# Minibinder variants against a Micromonospora helix-turn-helix transcriptional regulator

The target is a helix-turn-helix transcriptional regulator from Micromonospora.

Target sequence: PGSPVPAVVADAVAAGRVLRLGYADRGGADSLRDVEPLAYLGNSVHWYLVAWCRLRDGVRCFRTDRIRAVRPLAEPVTREWRPGDLDVPVDRVRPLTLV

Starting binder sequence: SSRHYRIVKALDKLAKKVKYLVMLIQQKGKILDVIVKMPKKYSPKQVKRLFENALKKEGVKVKSVKVKQIGKNTFEVKIR

The two are predicted to dock like this:
């Protein structure tokens, strides 16, 4: 199910730690990437970890139900973001409950 | 796992109750800063009550829930 956020992710976000994620992209293939957590984005259907993805060198939204493995790293997140700085338009997030 | 997790869990339950709301949650120190877009017209007072009730049901103690309307159906909710 697409909620809630796993405890290990919540703990790492609260502690300001970089995460190593095993993530199932569309199509089911798993890959590893290091991400710097920024925020959560949620609705009644899905939750996403909004994070700077070092693999993509940019902000991505990771569906929490597609996170297969999580490893908090010792490295602290030093990147600071505000909702207005995120390229995640809250007004344009579709009601995912229609899927 | 602690307070942060329980707040997110409470807000997930709120999202399922109201349906079609969308929220962005960011922790800034001791404040959880939530940008929420409501699916229809709510007043800031109604939004405040919804958030407070969700937190109370999950047993989360908070110092304040402050709500400011920042756009059409869009509110900033600061949980301390």
């Amino acid at each position: 199910p697409g909620s809630p956020v796993p405890a290990v992710v919540a703990d790492a976000v609260a502690a300001g730690r970089v995460l190593r994620l095993g993530y199932a992209d569309r199509g089911g293939a798993d890959s590893l990437r290091d991400v710097e957590p920024l925020a959560y984005l949620g609705n009644s259907v899905h939750w996403y970890l909004v994070a700077w993805c070092r693999l993509r060198d940019g902000v991505r939204c990771f569906r929490t139900d597609r996170i297969r493995a999580v490893r908090p790293l010792a490295e602290p997140v030093t990147r600071e973001w505000r909702p207005g700085d995120l390229d995640v338009p809250v007004d344009r997030v579709r009601p995912l409950t229609l899927v | 796992s602690s307070r942060h997790y329980r707040i997110v869990k409470a807000l997930d339950k709120l999202a399922k109750k109201v349906k079609y709301l969308v929220m962005l949650i960011q922790q800034k120190g001791k404040i959880l800063d939530v940008i929420v877009k409501m699916p229809k017209k709510y007043s800031p007072k109604q939004v405040k009550r919804l958030f407070e009730n969700a937190l109370k049901k999950e047993g989360v103690k908070v110092k304040s829930v402050k709500v400011k309307q920042i756009g059409k159906n869009t509110f900033e909710v600061k949980i301390r």

All structures and outcomes here are computed predictions, not measurements, and real binding may differ.

## The binder's first helix and strands

The first design combines Lys16→Gly/Val22→Phe/Met23→Phe/Phe51→Ile. In the starting binder, Lys16 grazes target Ser44, Val22 rests on target Val93, and Phe51 has no lasting target contact. Met23 pairs its backbone with target Gly42 and lies against target Trp47. This variant's predicted grip on the target is far looser than before, and no reliable binding arrangement emerges. Two new rings may crowd the strand, or glycine may destabilize the helix, but the mutations cannot be judged separately.

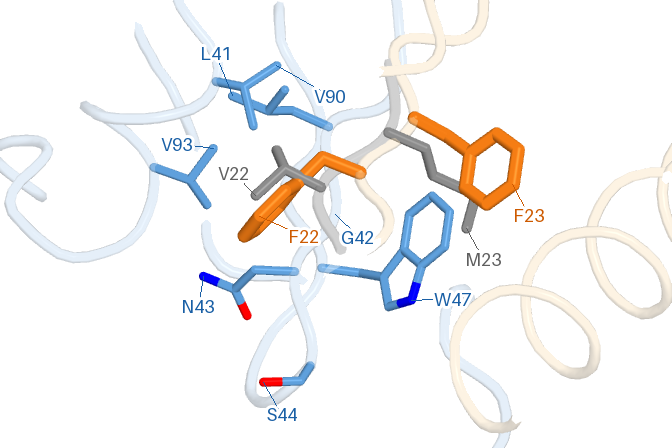
Val22→Phe/Met23→Phe near target Gly42, Trp47 and Val93, with old side chains gray, new ones orange and target residues blue. These views use one predicted model apiece and draw its polar contacts as dashes; a bond that most other predictions lack is treated as absent in the text.

Lys37→Arg alters a second-strand residue that forms a salt bridge with target Asp91. With this mutation, predicted binding stays about level with that of the parent, meaning the best design so far. Arginine still touches Asp91 without the salt bridge, suggesting that the ion pair matters little. Lys37 is retained.

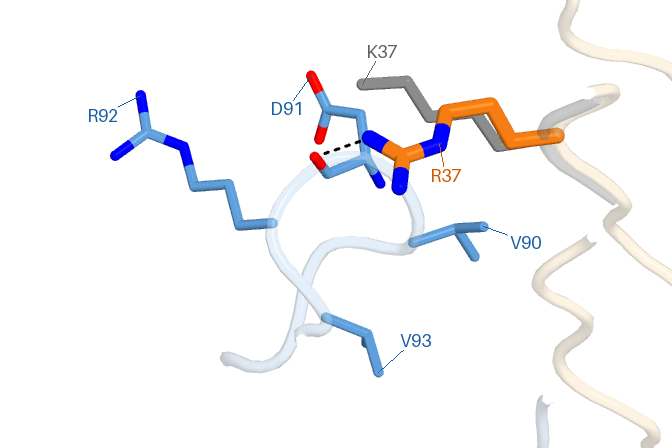
Lys37→Arg beside target Val90, Asp91 and Arg92.

In Tyr5→Phe/Asp12→Val/Met23→Ile/Lys37→Thr, the original tyrosine covers target Ala7 and Ala10, and the aspartate hydrogen-bonds to target Trp47. The methionine meets target Gly42 and Trp47, and the lysine target Asp91. Carrying these mutations, the binder is predicted to interact far more weakly than the parent. It cannot be placed with confidence, so the cause is unresolved, and all four are dropped.

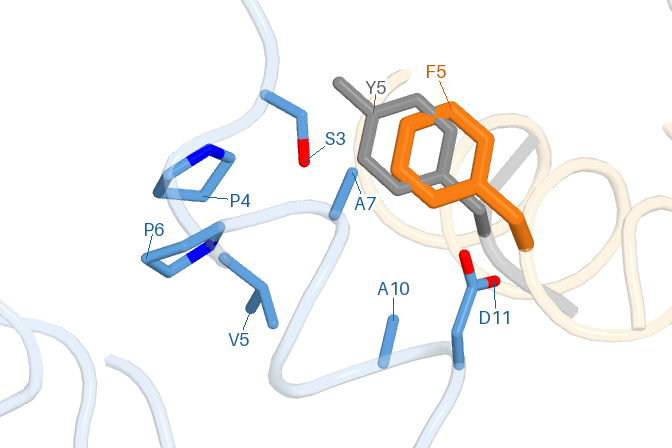
Tyr5→Phe beside target Pro6, Ala7 and Ala10.

Ile25→Met changes a first-strand residue that pairs its backbone with target Tyr40 and nestles against target Tyr40 and Trp47. The variant's modelled grip is essentially no tighter or looser than before. Methionine preserves all these contacts, so either nonpolar side chain seems to suit the two rings. The parent keeps Ile25.

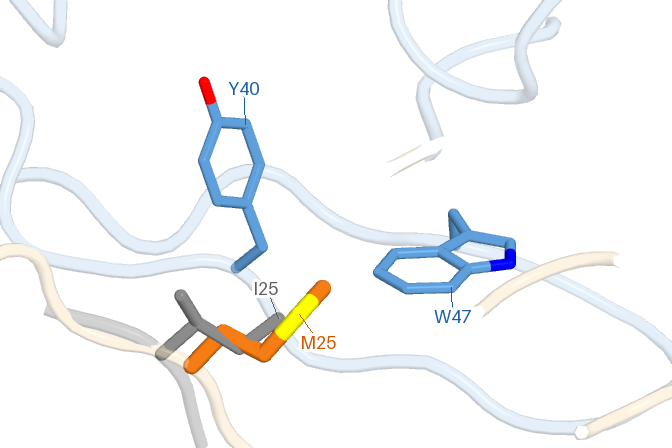
Ile25→Met with target Tyr40 and Trp47.

His4→Arg replaces a first-helix residue that touches target Ala10, Ala14 and Tyr40 and hydrogen-bonds to that tyrosine. When this mutation is made, predicted binding falls sharply, leaving no well-defined complex. A long, charged side chain probably cannot reproduce the fit of the compact histidine ring. His4 stays.

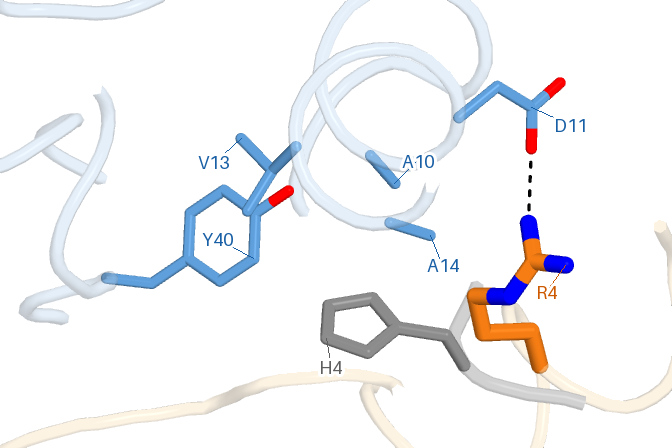
His4→Arg among target Ala10, Ala14 and Tyr40.

## Along the target's strand edge

The next design is Ala15→Asn/Tyr20→Asn/Val22→Leu/Gln26→Trp. In the parent, Ala15 brushes target Asn43 and Ser44, Tyr20 skims target Ser44, Val22 meets target Val93, and Gln26 meets target Ala39. With these mutations, the binder forms a stronger predicted interaction than the parent and takes its place.

Binder Trp26 now spans target Ala39, Trp81 and Pro83, Leu22 adds target Leu41, and Asn15 hydrogen-bonds to the backbone of target Asn43. Binder Asn20 remains marginal, while Met23 and Lys37 lose their packing against target Trp47 and Asp91, respectively. Greater burial of nonpolar surface is a plausible reason for the gain, although no single mutation can be credited.

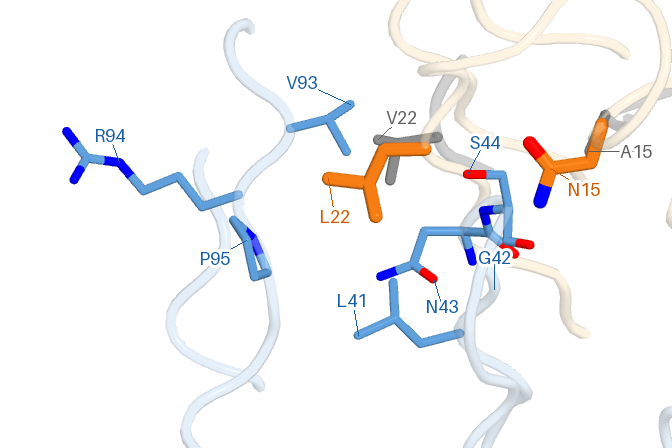
Val22→Leu/Ala15→Asn near target Leu41, Asn43 and Val93.

Leu24→Tyr changes a strand residue that, in the new parent, sits against target Leu41 and Pro83. The variant's grip is predicted to be looser than before. Tyrosine keeps both partners, while binder Val8 loses target Val5. The larger, more polar side chain may shift the binder slightly, though the local contacts do not explain the decline. Leu24 is kept.

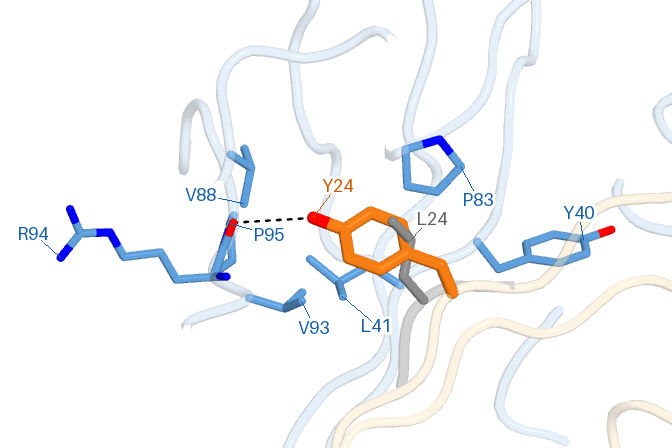
Leu24→Tyr near target Leu41 and Pro83.

## Around target Tyr40, Leu41 and Trp47

Val8→Lys alters a helix residue lodged against target Val5 and Tyr40. Once it is introduced, computed binding drops steeply, and the binder has no dependable placement. Burying a charge against this largely nonpolar patch is probably costly. The parent is unchanged.

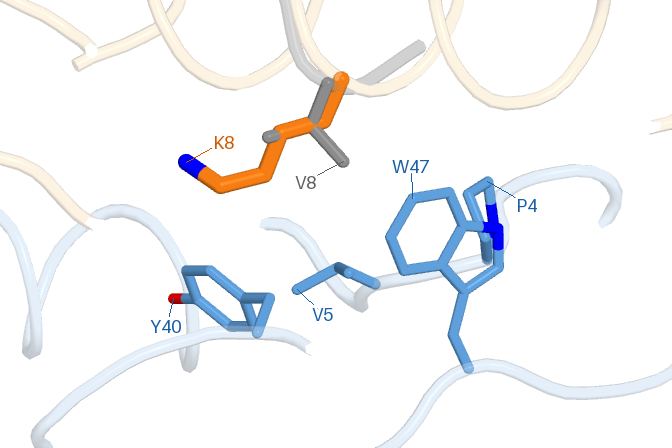
Val8→Lys among target Val5, Tyr40 and Trp47.

His4→Glu/Asp12→Lys/Met23→Phe/Trp26→Gln involves both helix and strand. In the parent, His4 contacts target Ala14 and Tyr40, Asp12 contacts target Pro4 and Trp47, Met23 pairs with target Gly42, and Trp26 covers target Ala39, Trp81 and Pro83. Bearing this set, the binder is expected to interact far more weakly than the parent, and no trustworthy complex results. Removing the histidine and tryptophan rings could contribute, but neither is isolated here. The set is discarded.

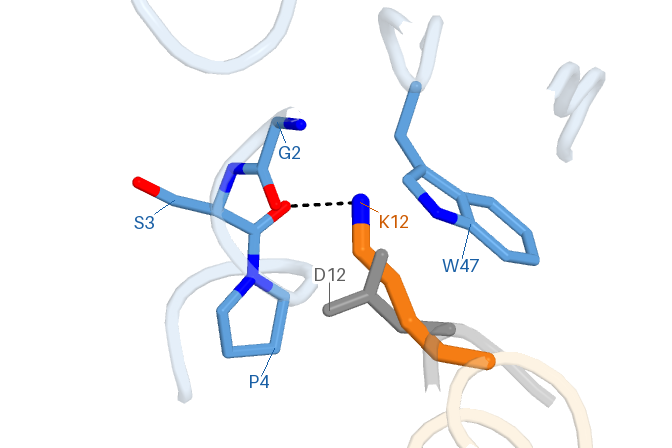
Asp12→Lys, one of four mutations, near target Pro4 and Trp47.

His4→Trp/Leu22→Glu/Met23→Gln/Ile25→Tyr again replaces the histidine at target Tyr40 and the methionine at target Gly42. The leucine lies on target Leu41 and Val93, and the isoleucine on target Tyr40 and Trp47. This variant's computed grip is far looser than before, with no credible docked position. Larger rings may crowd the target's aromatic pair, and glutamate may be ill suited to its nonpolar neighbours. None is carried forward.

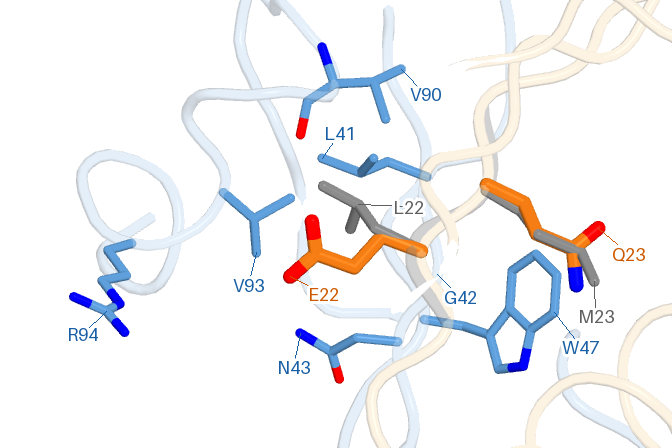
Leu22→Glu/Met23→Gln near target Leu41, Gly42, Trp47 and Val93.

In Tyr5→Val/Val8→Tyr/Leu22→Ile/Ile25→Asp, the parent's Tyr5 touches target Ser3, Ala7 and Ala10, and Val8 touches target Val5 and Tyr40. Its Leu22 and Ile25 make the contacts just described. With these mutations, predicted binding goes down greatly, and the binder docks differently. Its Val5 and Asp25 have no stable partners, Tyr8 makes only glancing contact, and Ile22 meets target Leu41 and Val90. Losing both backbone pairing and nonpolar packing at binder position 25 may be part of the cause. The parent stands.

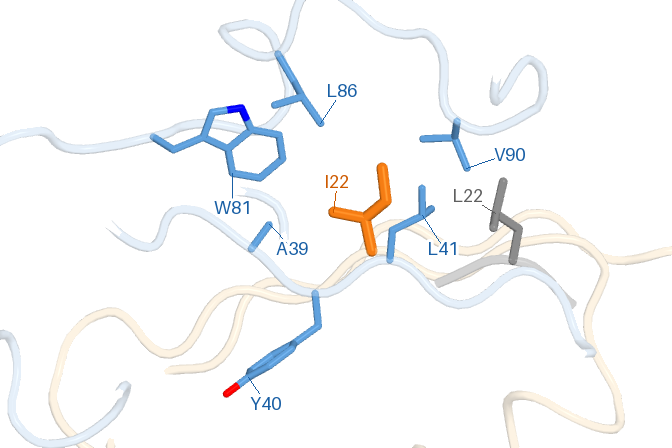
Leu22→Ile near target Leu41 and Val90, with the old binder superimposed on the new pose.

Asp12→Lys is now made alone, replacing the residue that touches target Pro4 and hydrogen-bonds to target Trp47. Carrying it, the binder forms a predicted interaction that roughly matches the parent's. Lysine lies along target Pro4, Val5 and Trp47 without the hydrogen bond. Binder Asn15 and Met23 gain contact with target Trp47, while His4 loses target Tyr40, so gains and losses may cancel. This mutation alone therefore seems unable to explain the earlier four-mutation decline. The parent keeps Asp12.

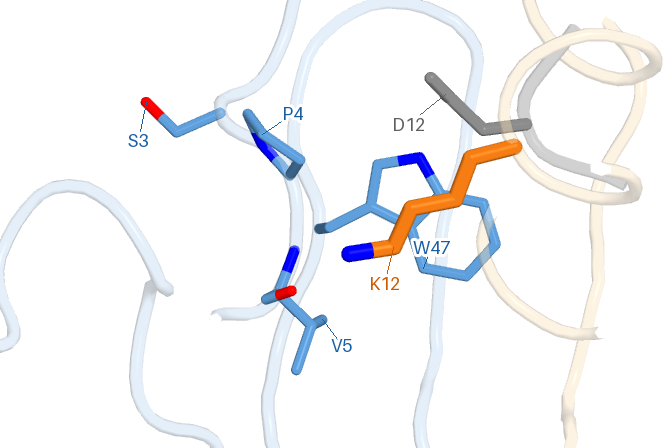
Asp12→Lys beside target Pro4, Val5 and Trp47.

Leu24→Ala shortens the side chain resting on target Leu41 and Pro83. The variant's expected grip is looser than before. Alanine scarcely reaches target Tyr40 and Leu41, and new contacts from binder Leu22 and Met23 apparently do not compensate. Together with the tyrosine result, this suggests a site suited to a medium-sized nonpolar residue. Leu24 remains.

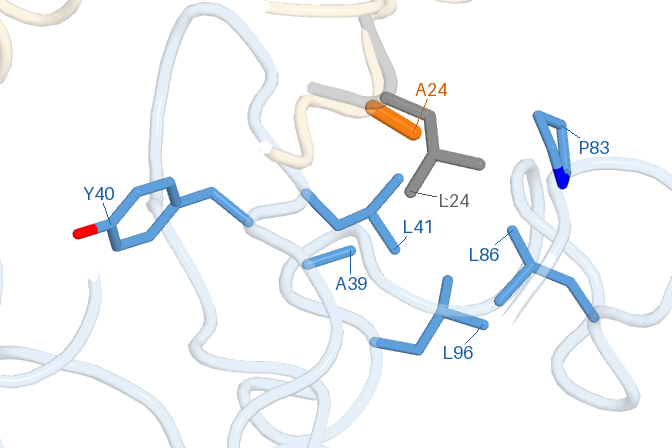
Leu24→Ala near target Tyr40, Leu41 and Pro83.

## The flanks of the interface

Asn15→Ala restores the starting residue, removing a side chain that hydrogen-bonds to the backbone of target Asn43. When this mutation is made, predicted binding goes up, and the design becomes the parent. Alanine still contacts Asn43. Binder Met23 regains target Trp47 and Lys37 meets target Val90 and Asp91, although Val8 and Leu24 lose target Val5 and Pro83, respectively. Alanine's small size and helix preference may outweigh the hydrogen bond, and the earlier gain probably came from among the three mutations that accompanied Asn15.

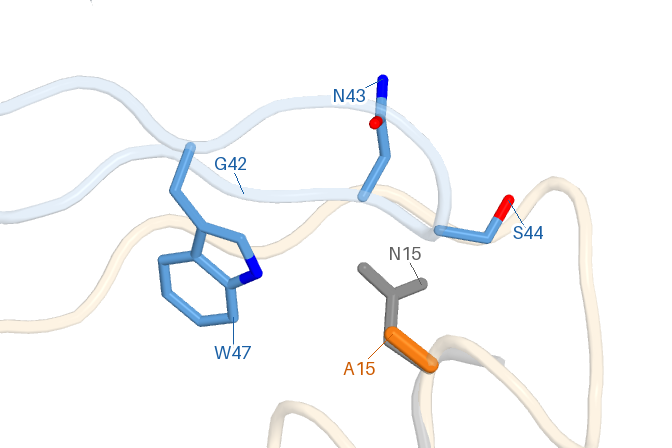
Asn15→Ala beside target Asn43, Ser44 and Trp47.

Lys16→Ser shortens a helix residue that now leans on target Ser44. With serine, the binder's modelled interaction is weaker than the parent's. The new residue only grazes target Pro1 and Ser44. Binder Lys37 loses target Val90 and Asp91, while Gln27 gains target Ala14. Lysine's reach or charge may help seat the helix, and it is retained.

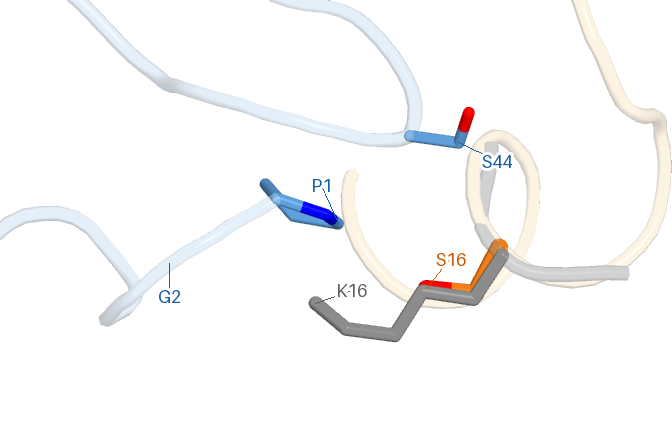
Lys16→Ser near target Pro1, Gly2 and Ser44.

Lys28→Met replaces a first-strand residue that hydrogen-bonds to the backbone of target Trp81. The variant's predicted grip is far looser than before. The binder adopts another orientation, with Met28 against target His46. Methionine has similar length but cannot donate a side-chain hydrogen bond, so the lysine's amino group may anchor this end of the strand. Lys28 stays.

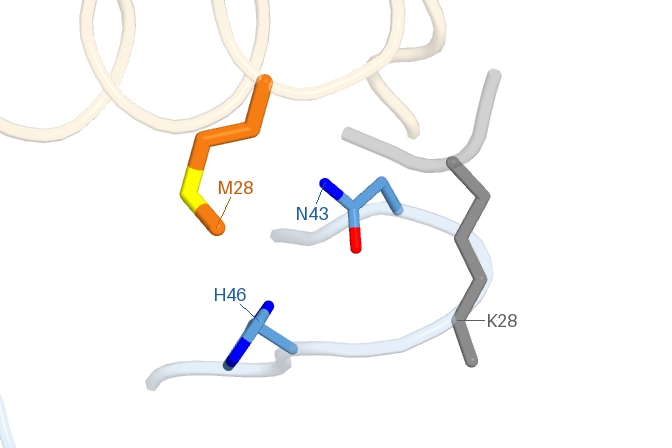
Lys28→Met near target Asn43 and His46, with the old binder superimposed on the new pose.

Lys16→Leu puts a nonpolar side chain in place of the lysine touching target Ser44. With this mutation, computed binding goes down. Leucine maintains that contact, while binder Val8 loses target Trp47. Since serine also falls short, lysine's charge or flexible length may matter more than simply touching Ser44, though the contacts do not settle this. The parent is unchanged.

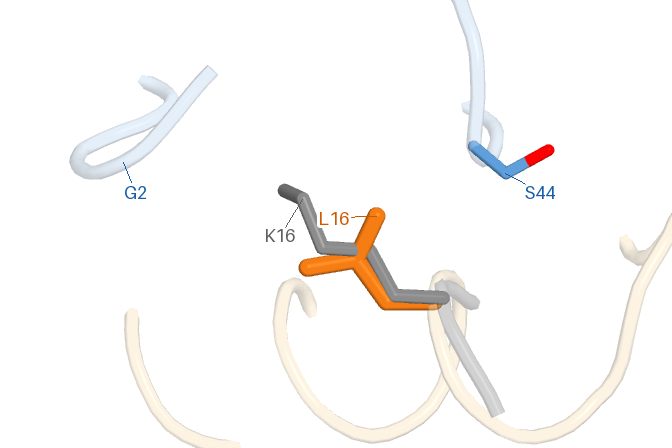
Lys16→Leu near target Gly2 and Ser44.

Ser2→Leu removes a hydrogen bond between the binder's N-terminal loop and target Asp11. Carrying it, the binder is predicted to interact about as strongly as the parent. Leucine finds no persistent partner, but the backbone of binder Ser1 now bonds to Asp11, which may compensate. Ser2 is kept.

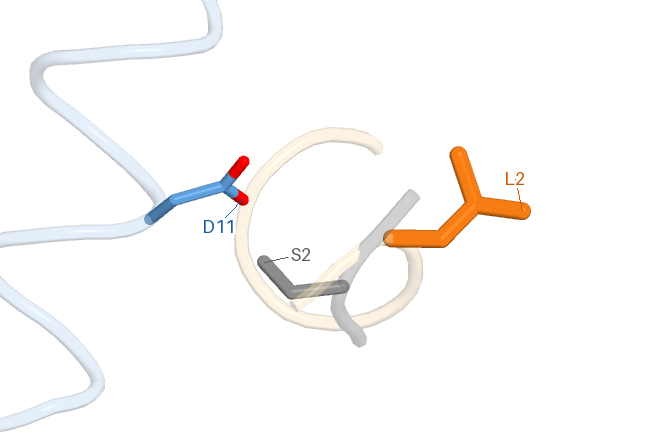
Ser2→Leu beside target Asp11.

## The first helix at target Pro4 and Trp47

Asp12→Thr replaces the charged residue that contacts target Pro4 and Trp47 and hydrogen-bonds to the latter. The variant's predicted grip is tighter than before, and the mutation is adopted. Threonine touches both residues without the hydrogen bond. Binder Val8 trades target Trp47 for target Val5, and Lys37 loses target Val90. A small, uncharged side chain may suit these rings better than either aspartate or lysine, which perform alike.

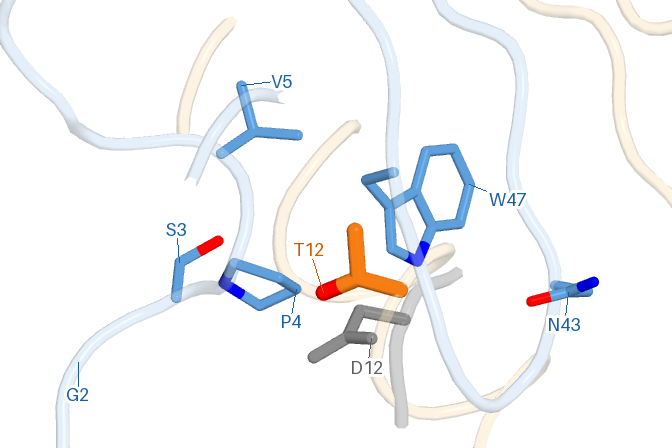
Asp12→Thr among target Pro4, Val5 and Trp47.

## The whole interface

The best design overall carries Asp12→Thr/Tyr20→Asn/Val22→Leu/Gln26→Trp. It is predicted to bind far better than the starting binder, with a confidently modelled interface.

Final binder sequence: SSRHYRIVKALTKLAKKVKNLLMLIWQKGKILDVIVKMPKKYSPKQVKRLFENALKKEGVKVKSVKVKQIGKNTFEVKIR

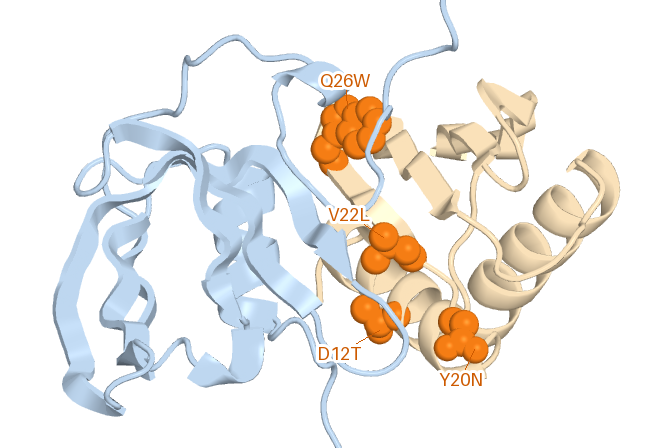
The final complex, with the target pale blue, the binder pale orange and side chains that differ from the start as orange spheres.

The predictions favor a binder strand whose backbone pairs with target Gly42 and Tyr40 through positions 23 and 25, supported by nonpolar side chains. Leucine at 24 is preferred to alanine or tyrosine, and either isoleucine or methionine serves at 25. Binder Leu22 and Trp26 extend the packing to target Leu41, Trp81 and Pro83, although their benefit is seen only in combination, together with Asn20. Lysine at 28 is strongly preferred to methionine, probably for its hydrogen bond.

On the binder's helix, the predictions favor histidine at 4 and valine at 8 against target Tyr40, with Tyr5 covering target Ala7 and Ala10. They also favor small, uncharged threonine at 12 and alanine at 15, and lysine at 16. Binder positions 2 and 37 tolerate the single mutations tried. The predictions argue against arginine at 4, lysine at 8, and combinations that put bulky aromatic or acidic residues at 22, 23 or 25. Side-chain hydrogen bonds need not be preserved at 12 and 15, where predicted binding improves with compact residues that lack them.